# Designing a minibinder against a Pseudomonas DUF3077 domain-containing protein

Target, a DUF3077 domain-containing protein from Pseudomonas: MRQYRRVYDLEVNVAYEIKPFENGVLMALASLTYALKKSPGFDSSALDAAAKFFVDIPARGCSDGDDFDAYEWPLSVVQRSVADIEKLLENKGN

Starting minibinder: SPIETLKTILRILKLLAKIFKKAAKDKKNSKQTRVNAQGAYQATLVLIIAVKAQLKKEKAKAQ

This is the structural model for those sequences.
């Protein structure tokens, strides 16, 4: 693996990494979404459309730049296909 | 059983919704954590709605 030239220091130069809580949130939602979308007869398209609605109309205070990115991420996880979630879970589990 | 599996998932989602809603309002959390938790809360609500719809279908099949 190629080593980063400058990735971290303790306060100012730390590359923006997902915090443990945020990672746990995303993994929990991914796991539950995966279980549901694998279930026979589950309407994945309806789920995706509902999640997209909240991306298109963000909660108050969540529409600006980096705030929107952090807000949108859990909603984008719910919209991922079974195959994409499998890839996500495999990368995190390694 | 599909019905029992969906009930279990629904119970988990309701607990997660409470956790995420609290995290989104907690002033000890950073702004980034609060907006991420707000998104997680709304994603959880969408999942709850989808699970309730599927549970209704499965209960109707069982009659």
């Amino acid at each position: 693996m190629r080593q980063y030239r400058r990735v971290y220091d303790l306060e100012v130069n730390v590359a923006y990494e997902i915090k443990p809580f945020e990672n746990g949130v995303l993994m929990a939602l991914a796991s539950l979404t995966y279980a549901l979308k694998k279930s026979p007869g589950f309407d994945s398209s309806a789920l995706d459309a509902a999640a997209k609605f909240f991306v298109d109309i963000p909660a108050r205070g969540c529409s600006d730049g980096d705030d929107f990115d952090a807000y949108e991420w859990p909603l984008s996880v719910v919209q991922r296909s079974v195959a994409d979630i499998e890839k996500l879970l495999e990368n995190k589990g390694n | 059983s599909p019905i029992e599996t969906l009930k279990t998932i629904l119970r988990i989602l309701k607990l997660l919704a409470k956790i995420f809603k609290k995290a989104a309002k907690d002033k000890k959390n950073s702004k980034q954590t609060r907006v991420n938790a707000q998104g997680a809360y709304q994603a959880t609500l969408v999942l709850i709605i989808a699970v309730k719809a599927q549970l209704k279908k499965e209960k109707a099949k069982a009659q």

All structures and effects described here come from computer prediction, and none has been measured.

## Trial 1: G39->N

Binder G39, in helix 2, only grazes target Y71, P74 and L75. With asparagine there, predicted binding is far weaker than for the starting design, and the mutation is dropped. The variant has no reliable bound pose. A likely reason is that glycine lets the helix lie close to the target, leaving little room for a side chain.

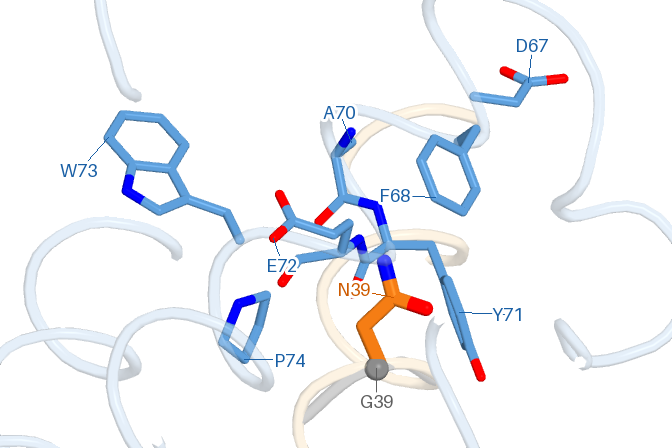
G39->N overlaid on the earlier pose near target A70, Y71 and P74, with the old side chain gray, the new one orange and target residues blue. In every panel, a dashed line is a polar contact in that particular model; the discussion ignores those that don't recur across predictions.

## Trial 2: G39->Y

Tyrosine replaces the same glycine beside target Y71, P74 and L75. This variant comes out far behind in the prediction, so the starting design stays. Again no dependable pose emerges. An aromatic ring could in principle pack against these residues, but its bulk probably keeps the helix from seating.

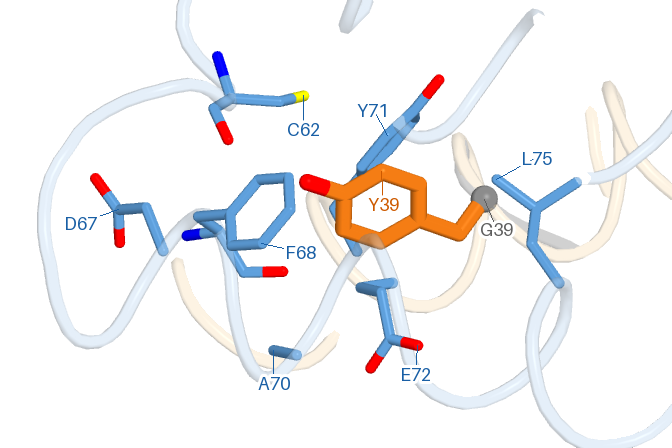
G39->Y overlaid on the earlier pose, with target C62, F68, Y71 and L75.

## Trial 3: Q32->K and A53->K

Both positions lie in binder helix 2. Q32 brushes target E22 and A70, while A53 has no consistent contact. Predicted affinity rises, and both lysines are carried forward.

K32 packs against target D66, and K53 still has no stable partner. Helix 1 gains packing, with binder I9 and L13 on target L32 and binder F20 on target L29, while binder N36 loses its packing on target E22. Added positive charge may suit this acidic target, but the trial cannot assign the gain to either lysine.

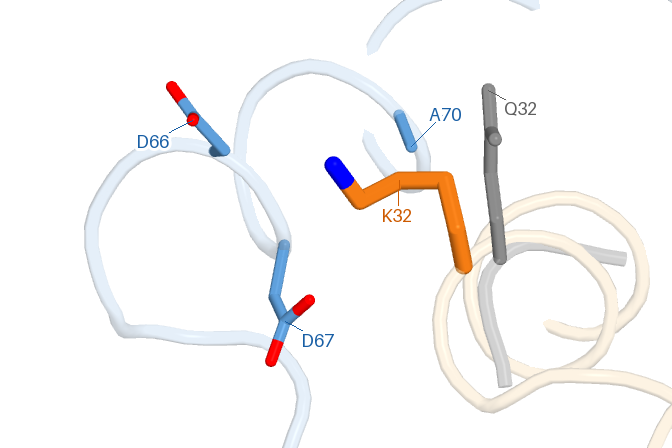
Q32->K with target D66, D67 and A70.

## Trial 4: V51->M

Binder V51, late in helix 2, packs against target L36. Methionine is computed to be unfavorable compared with the best design so far, and valine stays.

M51 still touches target L36. Binder T33 gains packing on target F21, and binder Q54 a hydrogen bond to the backbone of target P40, but binder I9 and F20 lose their contacts with target L36 and L29, respectively. The longer side chain may nudge helix 1 away from the target.

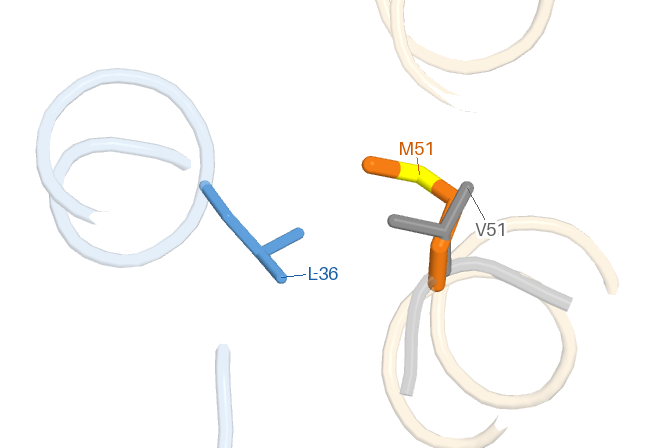
V51->M beside target L36.

## Trial 5: V35->A

Binder V35, in helix 2, rests on target C62 and D67. Predicted binding is about the same with alanine, and the mutation is not adopted. A35 keeps the contact with D67 and loses the one with C62, which suggests that valine's extra packing contributes little.

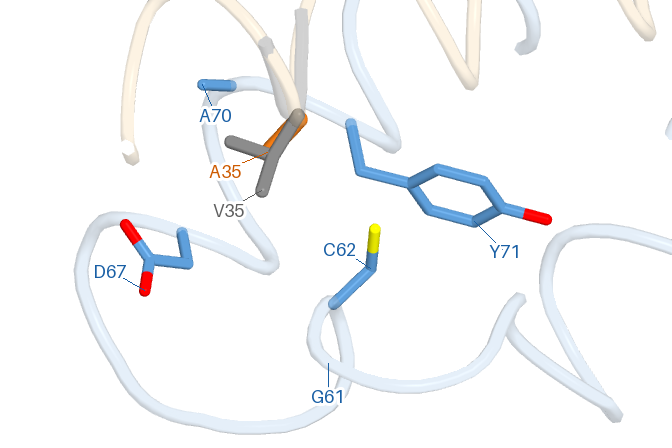
V35->A with target G61, C62, D67 and Y71.

## Trial 6: N36->D

Binder N36, in helix 2, packs on target A70 and hydrogen-bonds to its backbone. Predicted affinity falls sharply with aspartate, so asparagine remains.

The variant cannot be placed reliably on the target. Aspartate is about the size of asparagine, which points to chemistry as the cause. It cannot donate a hydrogen bond to a backbone carbonyl, and it would bring negative charge near target E22.

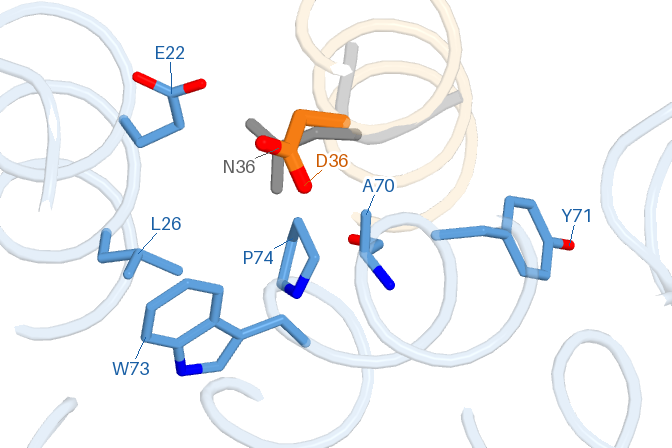
N36->D with target E22, L26, A70 and P74.

## Trial 7: V35->I and A43->V

Two helix 2 residues grow: binder V35, which touches target C62 and D67, and binder A43, which packs on target P74 and L75. The pair lands far behind the best design so far in the prediction and is discarded.

No trustworthy pose is found. The branched valine may crowd the target helix at P74 and L75, but isoleucine could also be too large for its site, and the two effects cannot be separated.

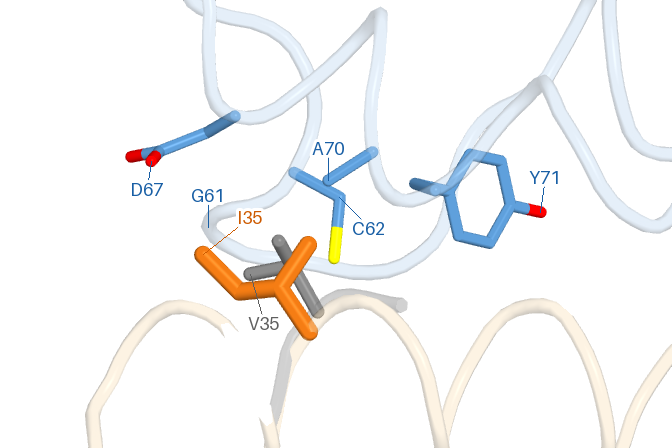
V35->I with target G61, C62, D67 and Y71.

## Trial 8: K32->Q and V35->A

Binder K32, which packs on target D66, returns to glutamine, and binder V35, on target C62 and D67, becomes alanine. Predicted affinity is essentially unchanged, so K32 and V35 stay.

Q32 only skims target D66, D67 and A70, while A35 packs on D67. Since V35->A alone is also neutral, lysine at 32 seems to matter little here. This hints that A53->K contributes to the gain in trial 3, although the contacts there do not show how.

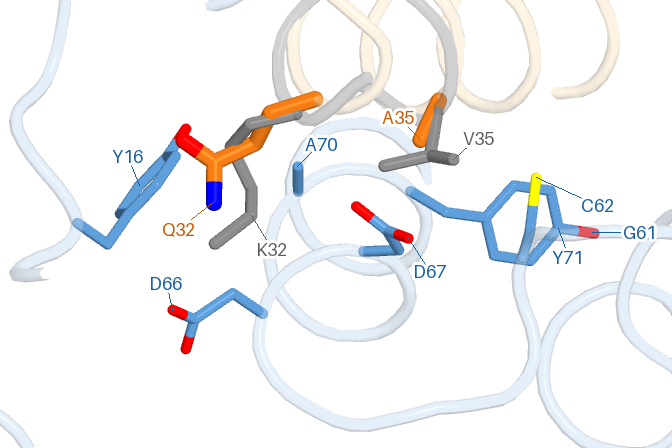
V35->A and K32->Q with target C62, D66, D67 and A70.

## Trial 9: G39->I and V46->A

Binder G39 lightly touches target Y71, P74 and L75. Binder V46, two turns further along helix 2, packs on target L47, A50, A51 and F54. Together the mutations are computed to be strongly unfavorable, and neither is kept.

The prediction settles on no reliable pose. Crowding at position 39 would be enough to explain this, given trials 1 and 2, so the result says little about alanine at 46.

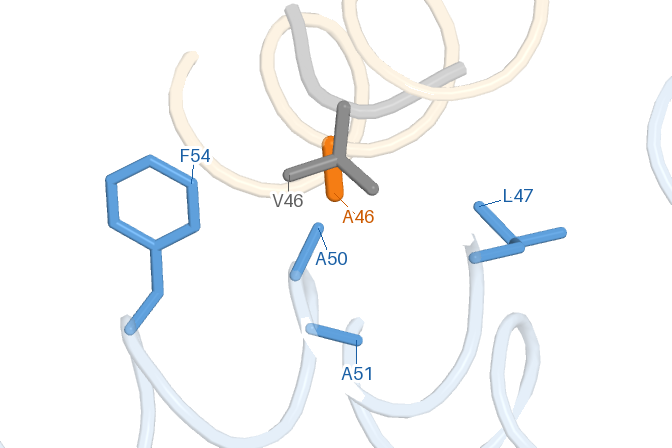
V46->A with target L47, A50, A51 and F54.

## Trial 10: K32->D and V46->I

Binder K32 lies against target D66, and binder V46 against target L47, A50, A51 and F54. With these mutations predicted binding is weaker, and the best design so far stands.

D32 puts a negative charge close to target D67. I46 touches the same residues as valine, and binder F20 loses its packing on target L29. Charge repulsion is a plausible cause, though the extra bulk at 46 may also play a part.

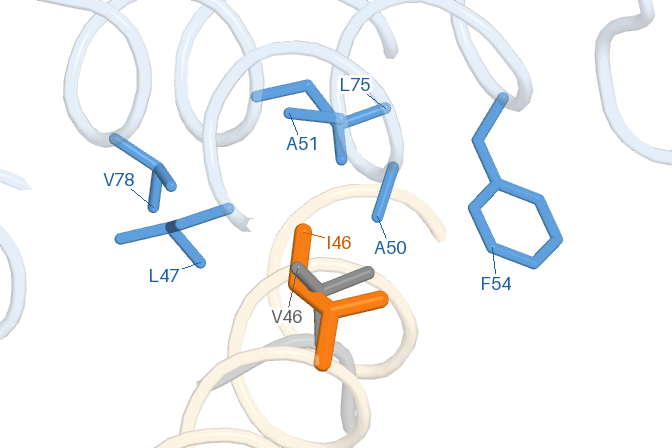
V46->I with target L47, A50, A51 and F54.

## Trial 11: I9->P and G39->S

Binder I9, in helix 1, packs on target L32 and L36, while binder G39 sits by target Y71, P74 and L75. Predicted affinity falls steeply, and both mutations are dropped.

The variant has no dependable pose. Proline removes a hydrophobic side chain and tends to break a helix, and even serine may be too large at 39. Either could account for the result.

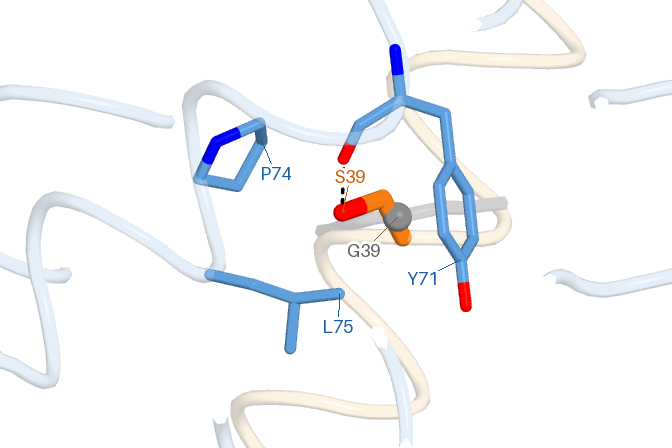
G39->S with target Y71, P74 and L75.

## Trial 12: Q42->N and V46->A

In helix 2, binder Q42 packs on target F54 and hydrogen-bonds to target Y71. One turn away, binder V46 contacts target L47, A50, A51 and F54. The shortened pair comes out ahead in the prediction and joins the best design so far.

N42 preserves both of glutamine's interactions, and A46 gives up only target L47. Binder F20, N36 and A43 gain packing on target L26, I18 and V78, respectively, while binder I9 and L13 leave target L32. Smaller side chains may let helix 2 settle closer, though neither mutation can be credited alone. The result also supports G39->I as the main problem in trial 9.

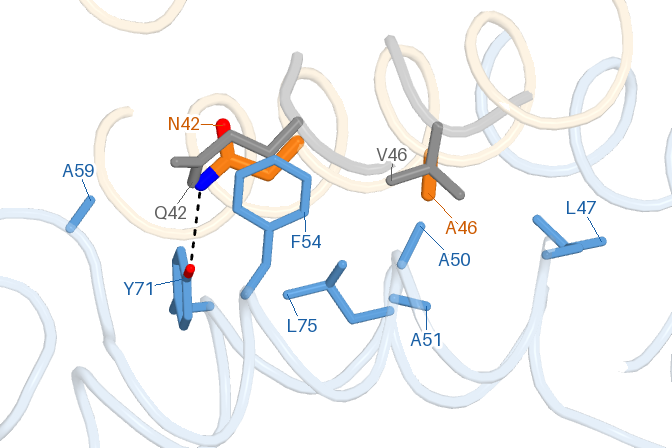
V46->A and Q42->N with target A50, A51, F54 and Y71.

## Trial 13: L16->R and A50->W

Binder L16, in helix 1, makes glancing contact with target V25, L29 and L32. Binder A50, in helix 2, packs on target F42 and L47. Predicted binding is much weaker for this variant, which is set aside.

No reliable pose remains. Arginine would place a charge beside a hydrophobic surface, and tryptophan may overfill the space that alanine occupies. The trial does not distinguish between these explanations.

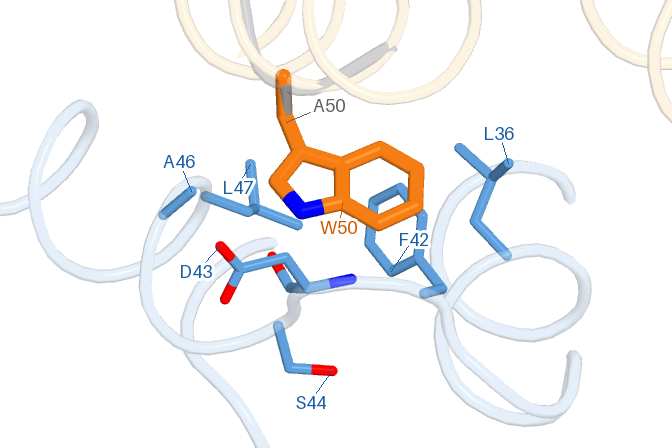
A50->W overlaid on the earlier pose, with target L36, F42 and L47.

## Trial 14: N36->F

Binder N36 now packs on target I18 and A70 and hydrogen-bonds to the A70 backbone. With phenylalanine, predicted binding is stronger, and the mutation is carried forward.

The ring packs against target E22, V25, L26, A70 and P74, spanning two target helices. Binder T33 gains a hydrogen bond to target E22, while binder I19, F20 and L47 lose packing on target F21, L26 and T33, respectively. Filling this largely nonpolar site appears to be worth more than asparagine's hydrogen bond.

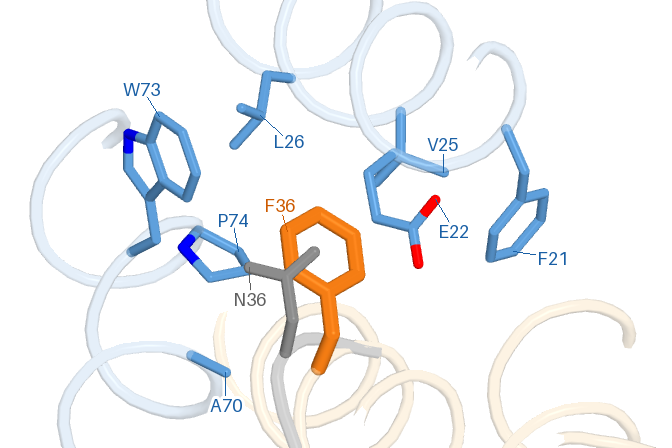
N36->F with target E22, V25, L26, A70 and P74.

## Trial 15: F36->E and A50->V

Binder F36 contacts target E22, V25, L26, A70 and P74, and binder A50 rests on target F42 and L47. The combination is computed to be unfavorable, so F36 and A50 stay.

E36 retains only target A70 and P74, while V50 adds target A46 to alanine's contacts. Some packing appears elsewhere, including binder L16 and T44 on target L29. However, binder T33 loses its hydrogen bond to target E22, and binder K53 loses the salt bridge it makes with target D43 in the best design so far. Trading the ring for an acid is the likelier cause, in line with trial 6, but valine's share is unknown.

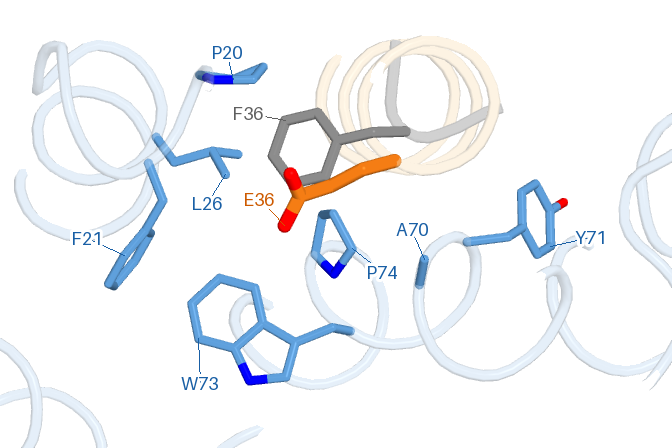
F36->E with target L26, A70, W73 and P74.

## Trial 16: A23->Q and G39->F

Binder A23, in helix 1, has only a slight contact with target F21, as does binder G39 with target Y71, P74 and L75. The variant trails far behind in the prediction and is not kept.

Q23 remains marginal at target F21. F39 packs widely, on target P58, C62, F68, Y71, E72, P74 and L75, and binder V35 gains target Y71. Meanwhile binder K31 loses its salt bridge with target D67, binder K32 its packing on target A70, and binder T33 its hydrogen bond to target E22. The ring probably fits only by displacing the start of helix 2, so more contacts need not mean stronger predicted binding.

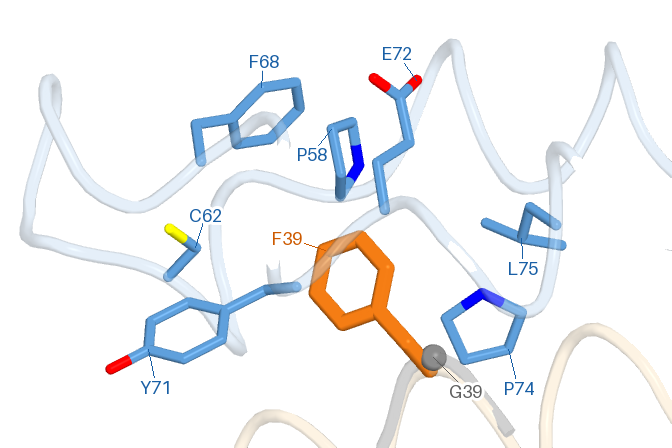
G39->F with target P58, C62, F68, Y71, P74 and L75.

## The final design

The best design overall comes from trial 14 and carries Q32->K, N36->F, Q42->N, V46->A and A53->K. Its predicted binding is far stronger than that of the starting design, and its interface is modelled with confidence.

Final sequence: SPIETLKTILRILKLLAKIFKKAAKDKKNSKKTRVFAQGAYNATLALIIAVKKQLKKEKAKAQ

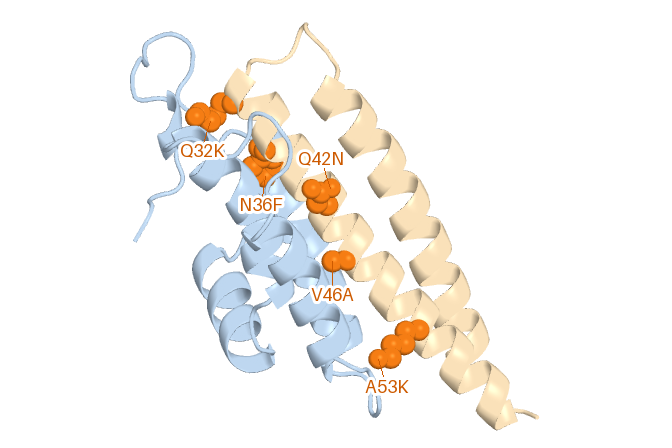
The whole final complex, with the target pale blue, the binder pale orange and the side chains that differ from the start as orange spheres.

## What this target wants from a binder

The predictions favor an interface carried by binder helix 2, with small residues where it runs closest to the target. These are G39 by target Y71, P74 and L75, A43 on target P74, L75 and V78, A46 on target A50, A51 and F54, and A50 on target F42 and L47. The evidence is clearest at 39, where every variant with a side chain has far weaker predicted binding. The other positions are tested only in pairs.

Position 36 is where bulk is favored, with phenylalanine reaching target V25, L26, A70 and P74. At 42, a short amide can pack on target F54 and hydrogen-bond to target Y71, while 35 accepts valine or alanine. Compact V51 and helix 1 residue I9 cover target L36, and binder F20 covers target V25.

At the edges, the modelled complex pairs binder K31 and K53 with target D67 and D43, and binder T33 with target E22. Lysine and glutamine fare about equally at 32. The predictions argue against any side chain at 39, methionine at 51 and acidic residues at 36, and more tentatively against an acid at 32 or added bulk at 43, 46 and 50.